# Editing a nanobody against a Bacillaceae thioredoxin family protein

The target was a thioredoxin family protein from Bacillaceae, possibly a single domain of it. Its site consisted mainly of loops and a short helical stretch.

Target sequence: MEPLLVHSLDELETFLASHETKAIYISQENCSVCHALWPQVHPLFEQASIPLAKVDATQVKEIAGKFLVFTVPTIIVLKGDREEIRESRFIQVAKLAEDLRRLSK

Starting nanobody, numbered sequentially along the chain: QVQLQESGGGLVQAGGSLRLSCAASAALSDLLIIGWYRQAPGKERAAAAAADRDGRTYAADSVKGRFTISRDNAKNTVYLQMNSLKPEDTAVYYCAALSIDDAPLAYWGQGTQVTVSS

Folding the sequences together gives this model.
């Protein structure tokens, strides 16, 4: 499934309400690490059948406060309102893949 | 590049209060978010409270009602008022900020120790 590109808080809230297990990738426009990591990360969520939203913290200004995010990239995986996974900045792709596999069990 | 300098930590008895300050070297309006996280001994860092550019404030559930964040734009300073302190609030408190223009950098201060005795 293709990631959703989120452009507003309303779109984000609709996405979060539509899925029990879901993920958010929080990025910024001028974040070269975020853009380089994205193609390594989003296929993992497609393979796990976990809906993923990509959110630009510069565009959706509320995202950083809503999730208390002080660095990018940040990946948050939620089940209901509960955070199951939170990884920031120097995200280890192999570890993330293993954590997603365990979450799907 | 933004520098953050914390102050105001110390030793306090349970039930007491402290006020932390964080002076930023850049205008607060250049920051998407500025706030505080803390790291207790043997635990991972956890966000405590934050303020955004629009003046909205946010707090972790563990400190809601007890911690209040405020800011003084003229002094480029944010404050964390911590009331009804508990021994579990003992941690190093770090000021942190995410810049609008200076991605991907997270800026962190040097930390200030808060110790709450029972």
């Amino acid at each position: 499934m293709e990631p959703l590109l989120v452009h507003s808080l309303d779109e984000l809230e609709t996405f979060l309400a539509s899925h029990e297990t879901k993920a958010i990738y929080i990025s910024q426009e001028n974040c070269s690490v975020c853009h380089a990591l994205w193609p390594q990360v989003h296929p993992l969520f497609e393979q796990a059948s976990i809906p993923l939203a990509k959110v630009d913290a510069t565009q959706v200004k509320e995202i950083a406060g809503k999730f208390l995010v002080f660095t990018v990239p940040t990946i948050i995986v939620l089940k209901g309102d509960r955070e199951e996974i939170r990884e920031s900045r120097f995200i280890q792709v192999a570890k993330l893949a293993e954590d997603l596999r365990r979450l799907s069990k | 590049q933004v520098q953050l300098q914390e102050s105001g930590g110390g030793l306090v008895q349970a039930g007491g209060s402290l006020r932390l300050s964080c002076a930023a070297s850049a205008a607060l309006s250049d920051l998407l978010i500025i706030g505080w996280y803390r790291q207790a001994p043997g635990k991972e860092r956890a966000a405590a409270a934050a303020a955004d550019r629009d003046g909205r404030t946010y707090a972790a559930d563990s400190v809601k009602g007890r911690f209040t964040i405020s800011r003084d734009n003229a002094k480029n300073t944010v404050y964390l008022q911590m009331n009804s302190l508990k021994p579990e609030d003992t941690a190093v408190y770090y000021c942190a900020a995410l810049s609008i223009d200076d991605a991907p950098l997270a800026y962190w201060g040097q930390g200030t120790q808060v110790t709450v005795s029972s």

All structures and binding outcomes here came from computation, not experiment. Each step edited the parent sequence, the best design up to that point, and only improvements were carried forward.

## 1. I33M and A50M

Binder Ile33 (CDR1) lay against target Ala64 and Phe70, and binder Ala50 (CDR2) against Phe70. With methionine at both, predicted target engagement fell sharply relative to the parent sequence. No reliable pose emerged; two long side chains may have crowded the ring.

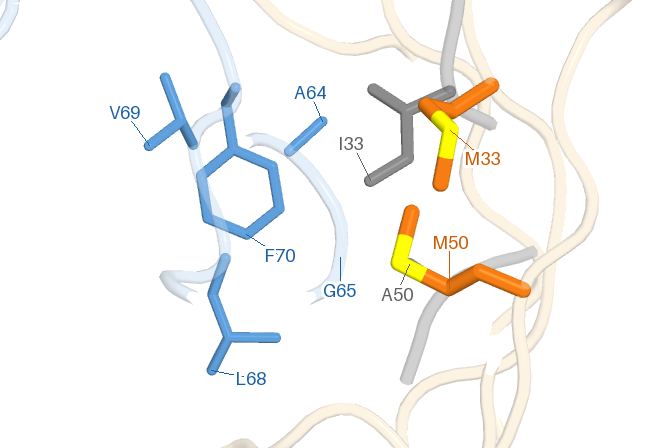
I33M and A50M near target Ala64 and Phe70, with old side chains gray, new ones orange and target residues blue. Throughout, dashed lines are the polar contacts of just the one model drawn; a bond that most other predictions lack is treated as absent in the text.

## 2. S99Q, L105V and A106P

In CDR3, Ser99 made a backbone hydrogen bond to target Gln28, Leu105 grazed target Arg89, and Ala106 rested on target Thr71. Swapped into the parent sequence, these edits left predicted binding about the same. All three contacts survived, plausibly because they depended little on side-chain identity, although binder Ala103 lost its packing on target Gln28 and Cys31.

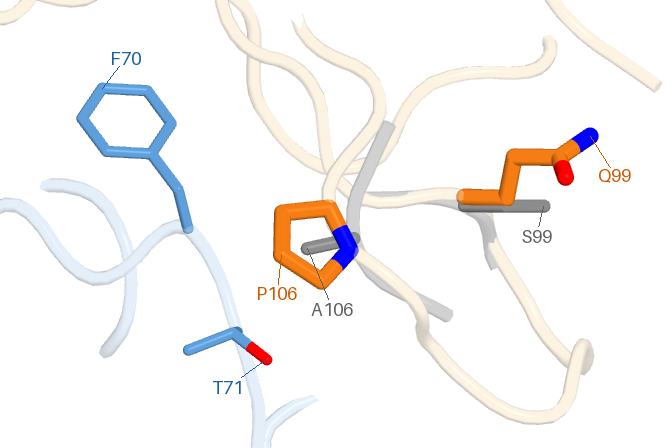
A106P and S99Q, with target Phe70 and Thr71.

## 3. P104A and A106Q

Binder Pro104 sat against target Cys31 and Val33, and binder Ala106 against Thr71. The substitutions enhanced predicted affinity and were kept. Ala104 only brushed target Arg89, while Gln106 added a hydrogen bond to target Thr71. Either that bond or a more flexible CDR3 could have helped.

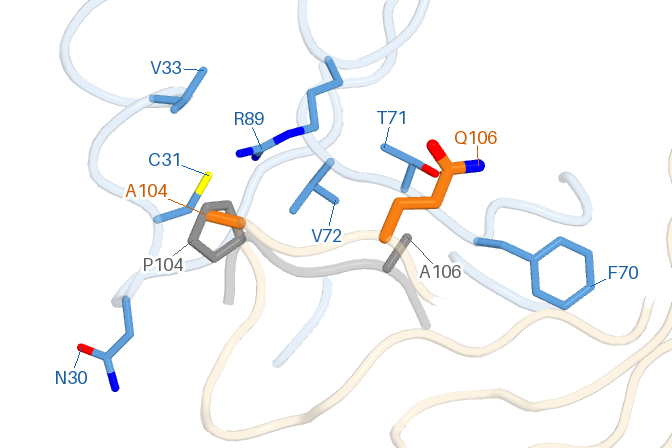
P104A and A106Q near target Cys31, Val33, Thr71 and Arg89.

## 4. I33N and A50N

Binder Ile33 and Ala50 both flanked target Phe70, with Ile33 also reaching Ala64. The change hurt predicted binding. Asn50 still met the ring, but Asn33 hardly did. Despite some new packing elsewhere, binder Tyr37 lost target Phe70 and binder Arg56 lost its salt bridge to target Glu62. Polar amides probably suited this nonpolar patch poorly.

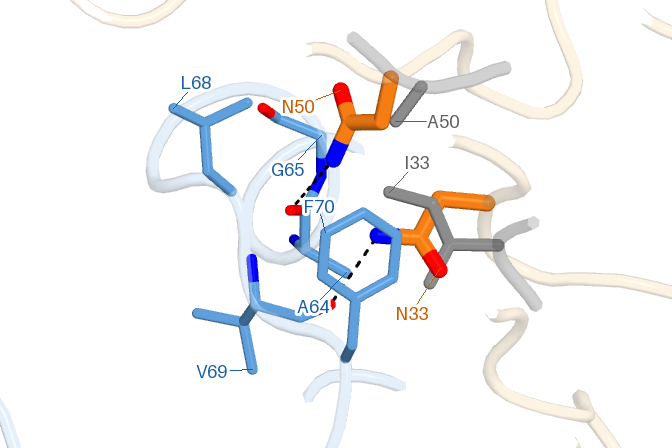
I33N and A50N near target Ala64 and Phe70.

## 5. A50Y and A103N

Binder Ala50 contacted target Phe70, while Ala103 (CDR3) skimmed target Asn30 and Cys31. With the parent sequence as the baseline, the pair greatly lowered predicted affinity. The binder could not be placed with confidence. Tyrosine may have been too bulky, though Asn103 could also have contributed.

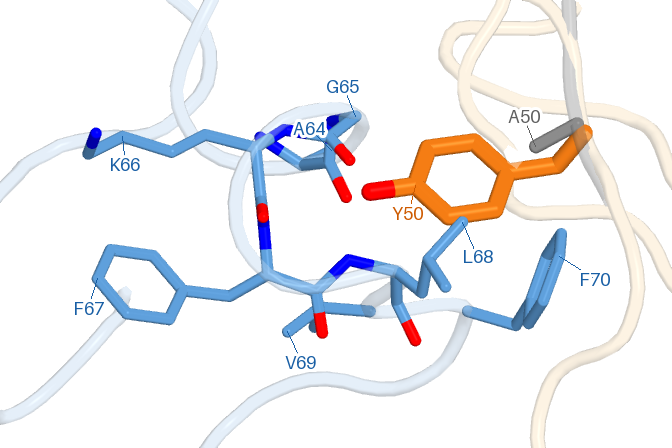
A50Y laid onto the earlier pose, near target Leu68, Val69 and Phe70.

## 6. L32T and Q106L

Binder Leu32 (CDR1) leaned on target Gln28 and Ala57, and binder Gln106 hydrogen-bonded to Thr71. In this binder, the edits severely reduced predicted binding, leaving no dependable pose. Threonine's shorter reach was one possible cause, but the step did not separate the edits.

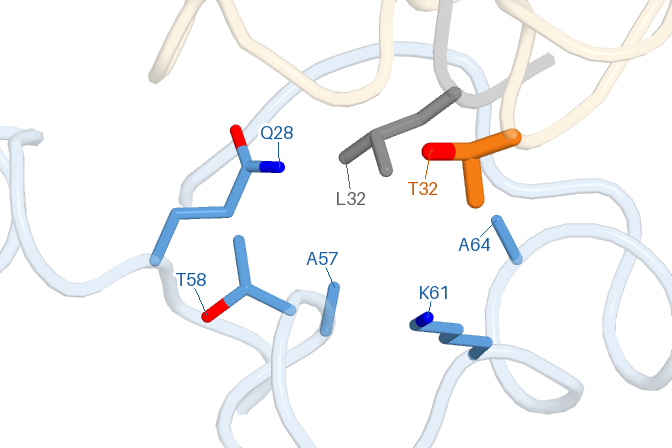
L32T near target Gln28 and Ala57.

## 7. Q106A

This edit removed the binder glutamine that packed against and hydrogen-bonded to target Thr71. Predicted engagement was comparable to the parent sequence, which was retained. Alanine kept the packing alone, suggesting that the bond mattered little and that P104A explained more of the gain in step 3.

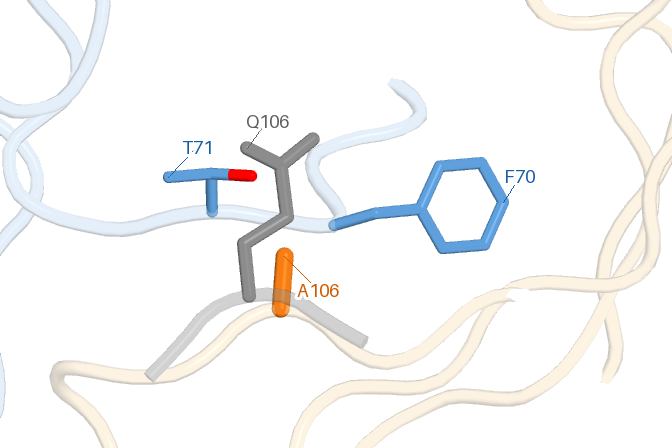
Q106A beside target Phe70 and Thr71.

## 8. I33L

Binder Ile33 touched target Ala64 and Phe70. Swapping in leucine boosted predicted binding, and the edit was kept. Leu33 held both contacts and added target Gly65 and Leu68. Branching farther from the backbone probably let the same nonpolar bulk fit this surface better.

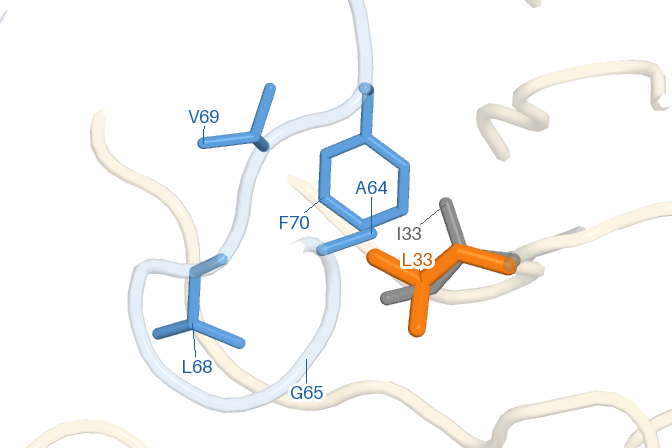
I33L near target Ala64, Gly65, Leu68 and Phe70.

## 9. L32S, L98A and I100Q

Binder Leu32 met target Gln28 and Ala57. In CDR3, Leu98 lay on target Phe70 and Ile100 made a backbone hydrogen bond to target Gln28. The substitutions greatly reduced predicted affinity, and no trustworthy pose remained. Replacing three large hydrophobic side chains together probably removed too much packing.

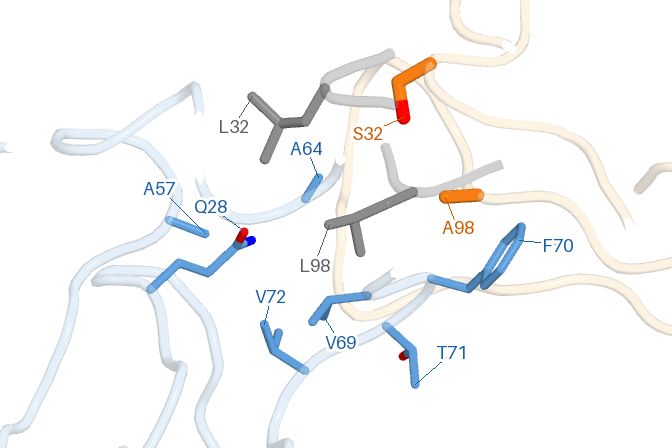
L98A and L32S near target Gln28, Ala57 and Phe70.

## 10. L98V and A104E

Binder Leu98 rested on target Phe70, and binder Ala104 now made a backbone hydrogen bond to target Arg89. The change badly hurt predicted binding, leaving the pose uncertain. Valine may have fallen short of the ring, or glutamate may have been awkward to accommodate.

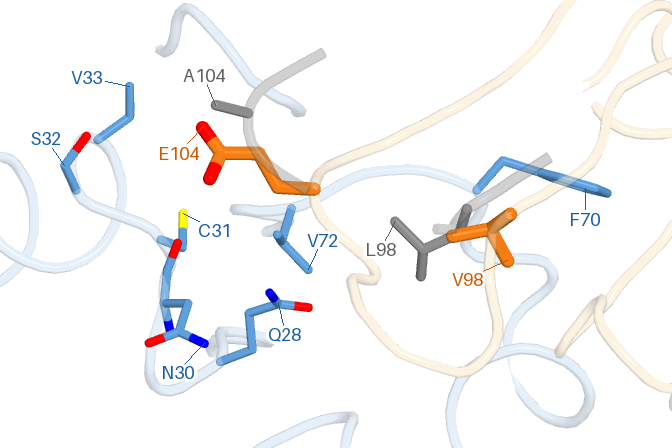
A104E and L98V near target Cys31, Val33 and Phe70.

## 11. L105N

Binder Leu105 made only glancing contact with target Arg89. Asparagine kept predicted affinity near the parent baseline and was not carried forward. The contact stayed marginal, consistent with a position at the interface's edge.

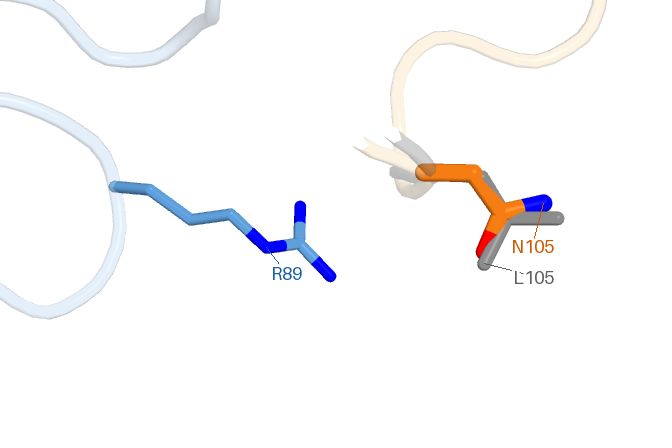
L105N beside target Arg89.

## 12. G35L and D101S

Binder Gly35 (CDR1) grazed target Phe70, and Asp101 (CDR3) brushed target Gln28 and Asn30. In this binder, the pair sharply reduced predicted binding, with no credible pose. Such faint contacts explained little, although leucine may have filled space that the ring needed.

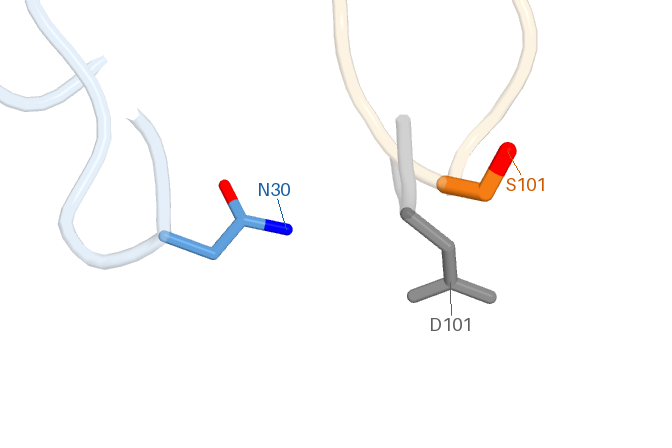
D101S beside target Asn30.

## 13. A96Y, S99Q and Q106W

In CDR3, Ala96 touched target Phe70, Ser99 made a backbone hydrogen bond to target Gln28, and Gln106 hydrogen-bonded to target Thr71 and packed on it and Arg89. Predicted engagement improved over the parent sequence, and all three edits were kept.

The pose shifted. Tyr96 lay against target Phe70, while Trp106 covered target Val69 through Val72 and hydrogen-bonded to Gln28. Gln99 had no consistent contact. Binder Leu32 moved from target Ala57 to Lys61, binder Leu33 left target Leu68 and Phe70, and binder Arg45 reached Phe70. The added aromatic surface probably outweighed the losses and a like-charge approach between binder Glu44 and target Glu87.

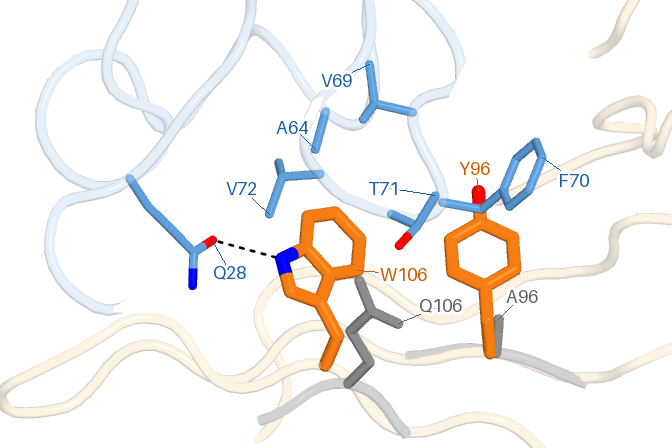
Q106W and A96Y near target Gln28 and Val69 through Val72, with the old binder laid onto the new pose.

## 14. Y96R and A103P

Binder Tyr96 packed against target Phe70, while binder Ala103 skimmed Asn30 and Thr58. Swapped into the parent sequence, the edits impaired predicted binding. Arg96 kept target Phe70 and hydrogen-bonded to Thr71, but Pro103 made no lasting contact, and the pose shifted, partly restoring earlier contacts. Losing an aromatic ring or stiffening CDR3 may have been responsible.

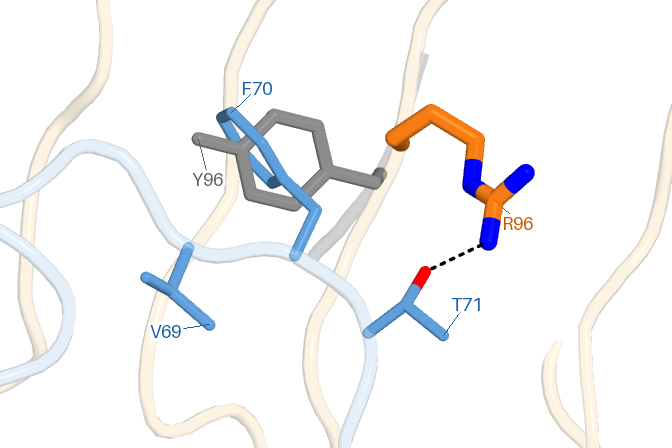
Y96R near target Val69, Phe70 and Thr71.

## 15. W106H

Binder Trp106 spanned target Val69 through Val72 and hydrogen-bonded to Gln28. The substitution greatly reduced predicted affinity, and no reliable pose was found. Smaller residues had served here before step 13, so the shifted arrangement had apparently come to depend on tryptophan's broad ring system.

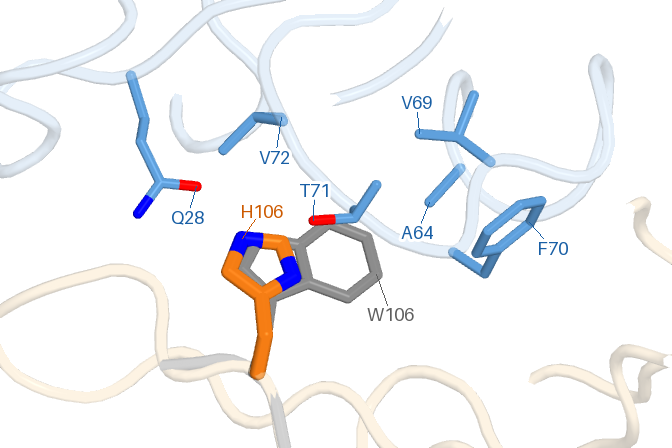
W106H laid onto the earlier pose, near target Gln28 and Val69 through Val72.

## 16. L32A and W106D

Binder Leu32 rested on target Lys61, and binder Trp106 on Val69 through Val72. The change severely hurt predicted binding, leaving the placement unresolved. Aspartate offered a small, charged group to a mostly nonpolar loop, a likely mismatch, while the part played by Ala32 was unclear.

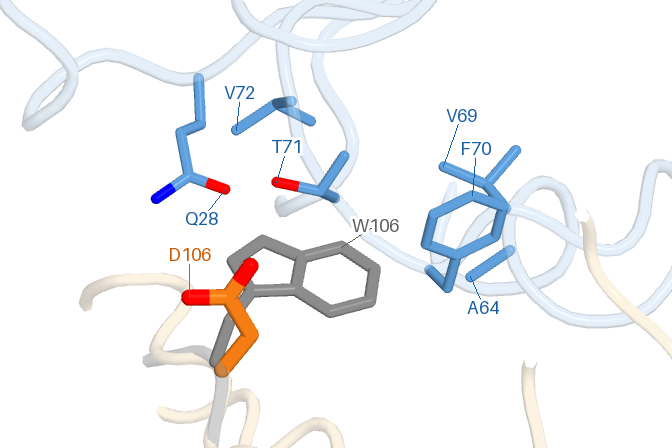
W106D laid onto the earlier pose, near target Gln28 and Val69 through Val72.

## 17. L32Q and A59I

Binder Leu32 contacted target Lys61, and Ala59 (CDR2) grazed target Leu68. Against the parent baseline, the pair raised predicted affinity and was kept. Both contacts persisted, and binder Ile100 gained packing on target Thr58. Glutamine may have suited the lysine by combining length with a polar tip, but the contacts did not clearly explain the gain.

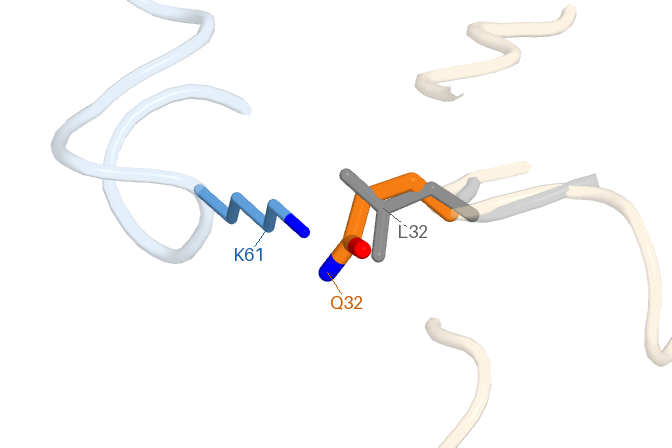
L32Q beside target Lys61.

## 18. L33I, Y96L and D102Y

Binder Leu33 lay on target Ala64 and Gly65, binder Tyr96 on target Val69 and Phe70, and Asp102 (CDR3) brushed target Thr58. In this binder, the edits greatly reduced predicted binding. The pose was different: Ile33 met target Leu68 and Phe70, Leu96 had no stable contact, and Tyr102 grazed target Arg102. Undoing the edit from step 8 while removing an aromatic ring probably unsettled the arrangement.

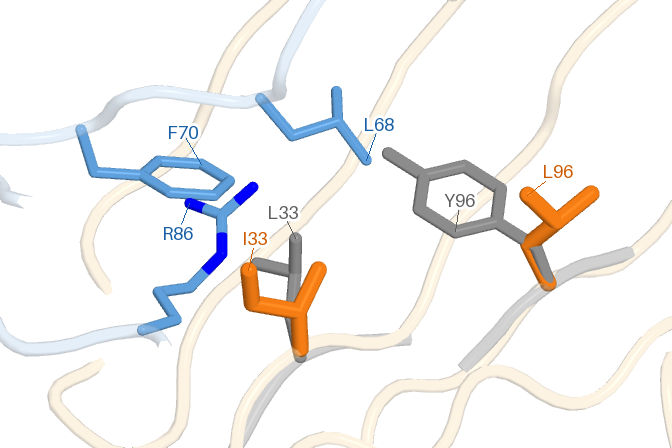
L33I and Y96L near target Leu68, Phe70 and Arg86, with the old binder laid onto the new pose.

## What the predictions favored

The best design came from step 17 and carried L32Q, I33L, A59I, A96Y, S99Q, P104A and A106W. Its interface was confidently modelled, and its predicted binding was far better than the start's.

Final sequence: QVQLQESGGGLVQAGGSLRLSCAASAALSDLQLIGWYRQAPGKERAAAAAADRDGRTYIADSVKGRFTISRDNAKNTVYLQMNSLKPEDTAVYYCYALQIDDAALWYWGQGTQVTVSS

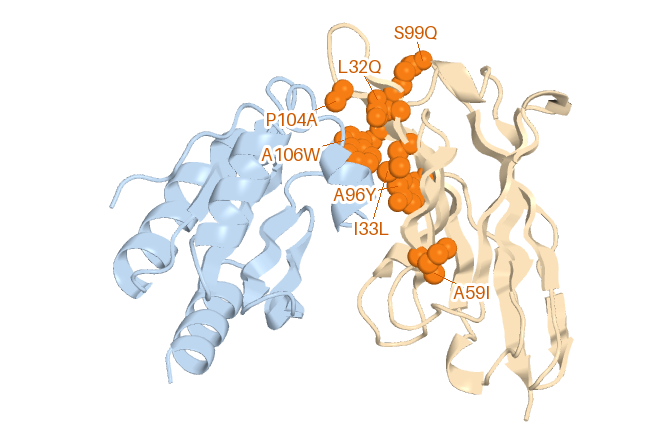
The final complex, with the target pale blue, the binder pale orange and side chains differing from the start as orange spheres.

The predictions favored surrounding target Phe70 and its loop with aromatic side chains: binder Tyr96 and Trp106, supported by framework Tyr37, Arg45, Ala47 and Trp108. Along the target's helical stretch, they favored binder Leu33 over isoleucine, with binder Tyr58 covering target Gly65, Lys66 and Leu68. Binder Gln32 and Ile100 met target Lys61, and the backbone of binder Ala104 hydrogen-bonded to target Gln28 and Asn30. Binder position 105 was tolerant.

The clearest thing to avoid was replacing binder Trp106 with something smaller once the pose relied on it. The predictions also disfavored enlarging binder Gly35 or Ala50, shortening binder positions 32 or 98, and removing the ring at 96, although those edits were only tested alongside others.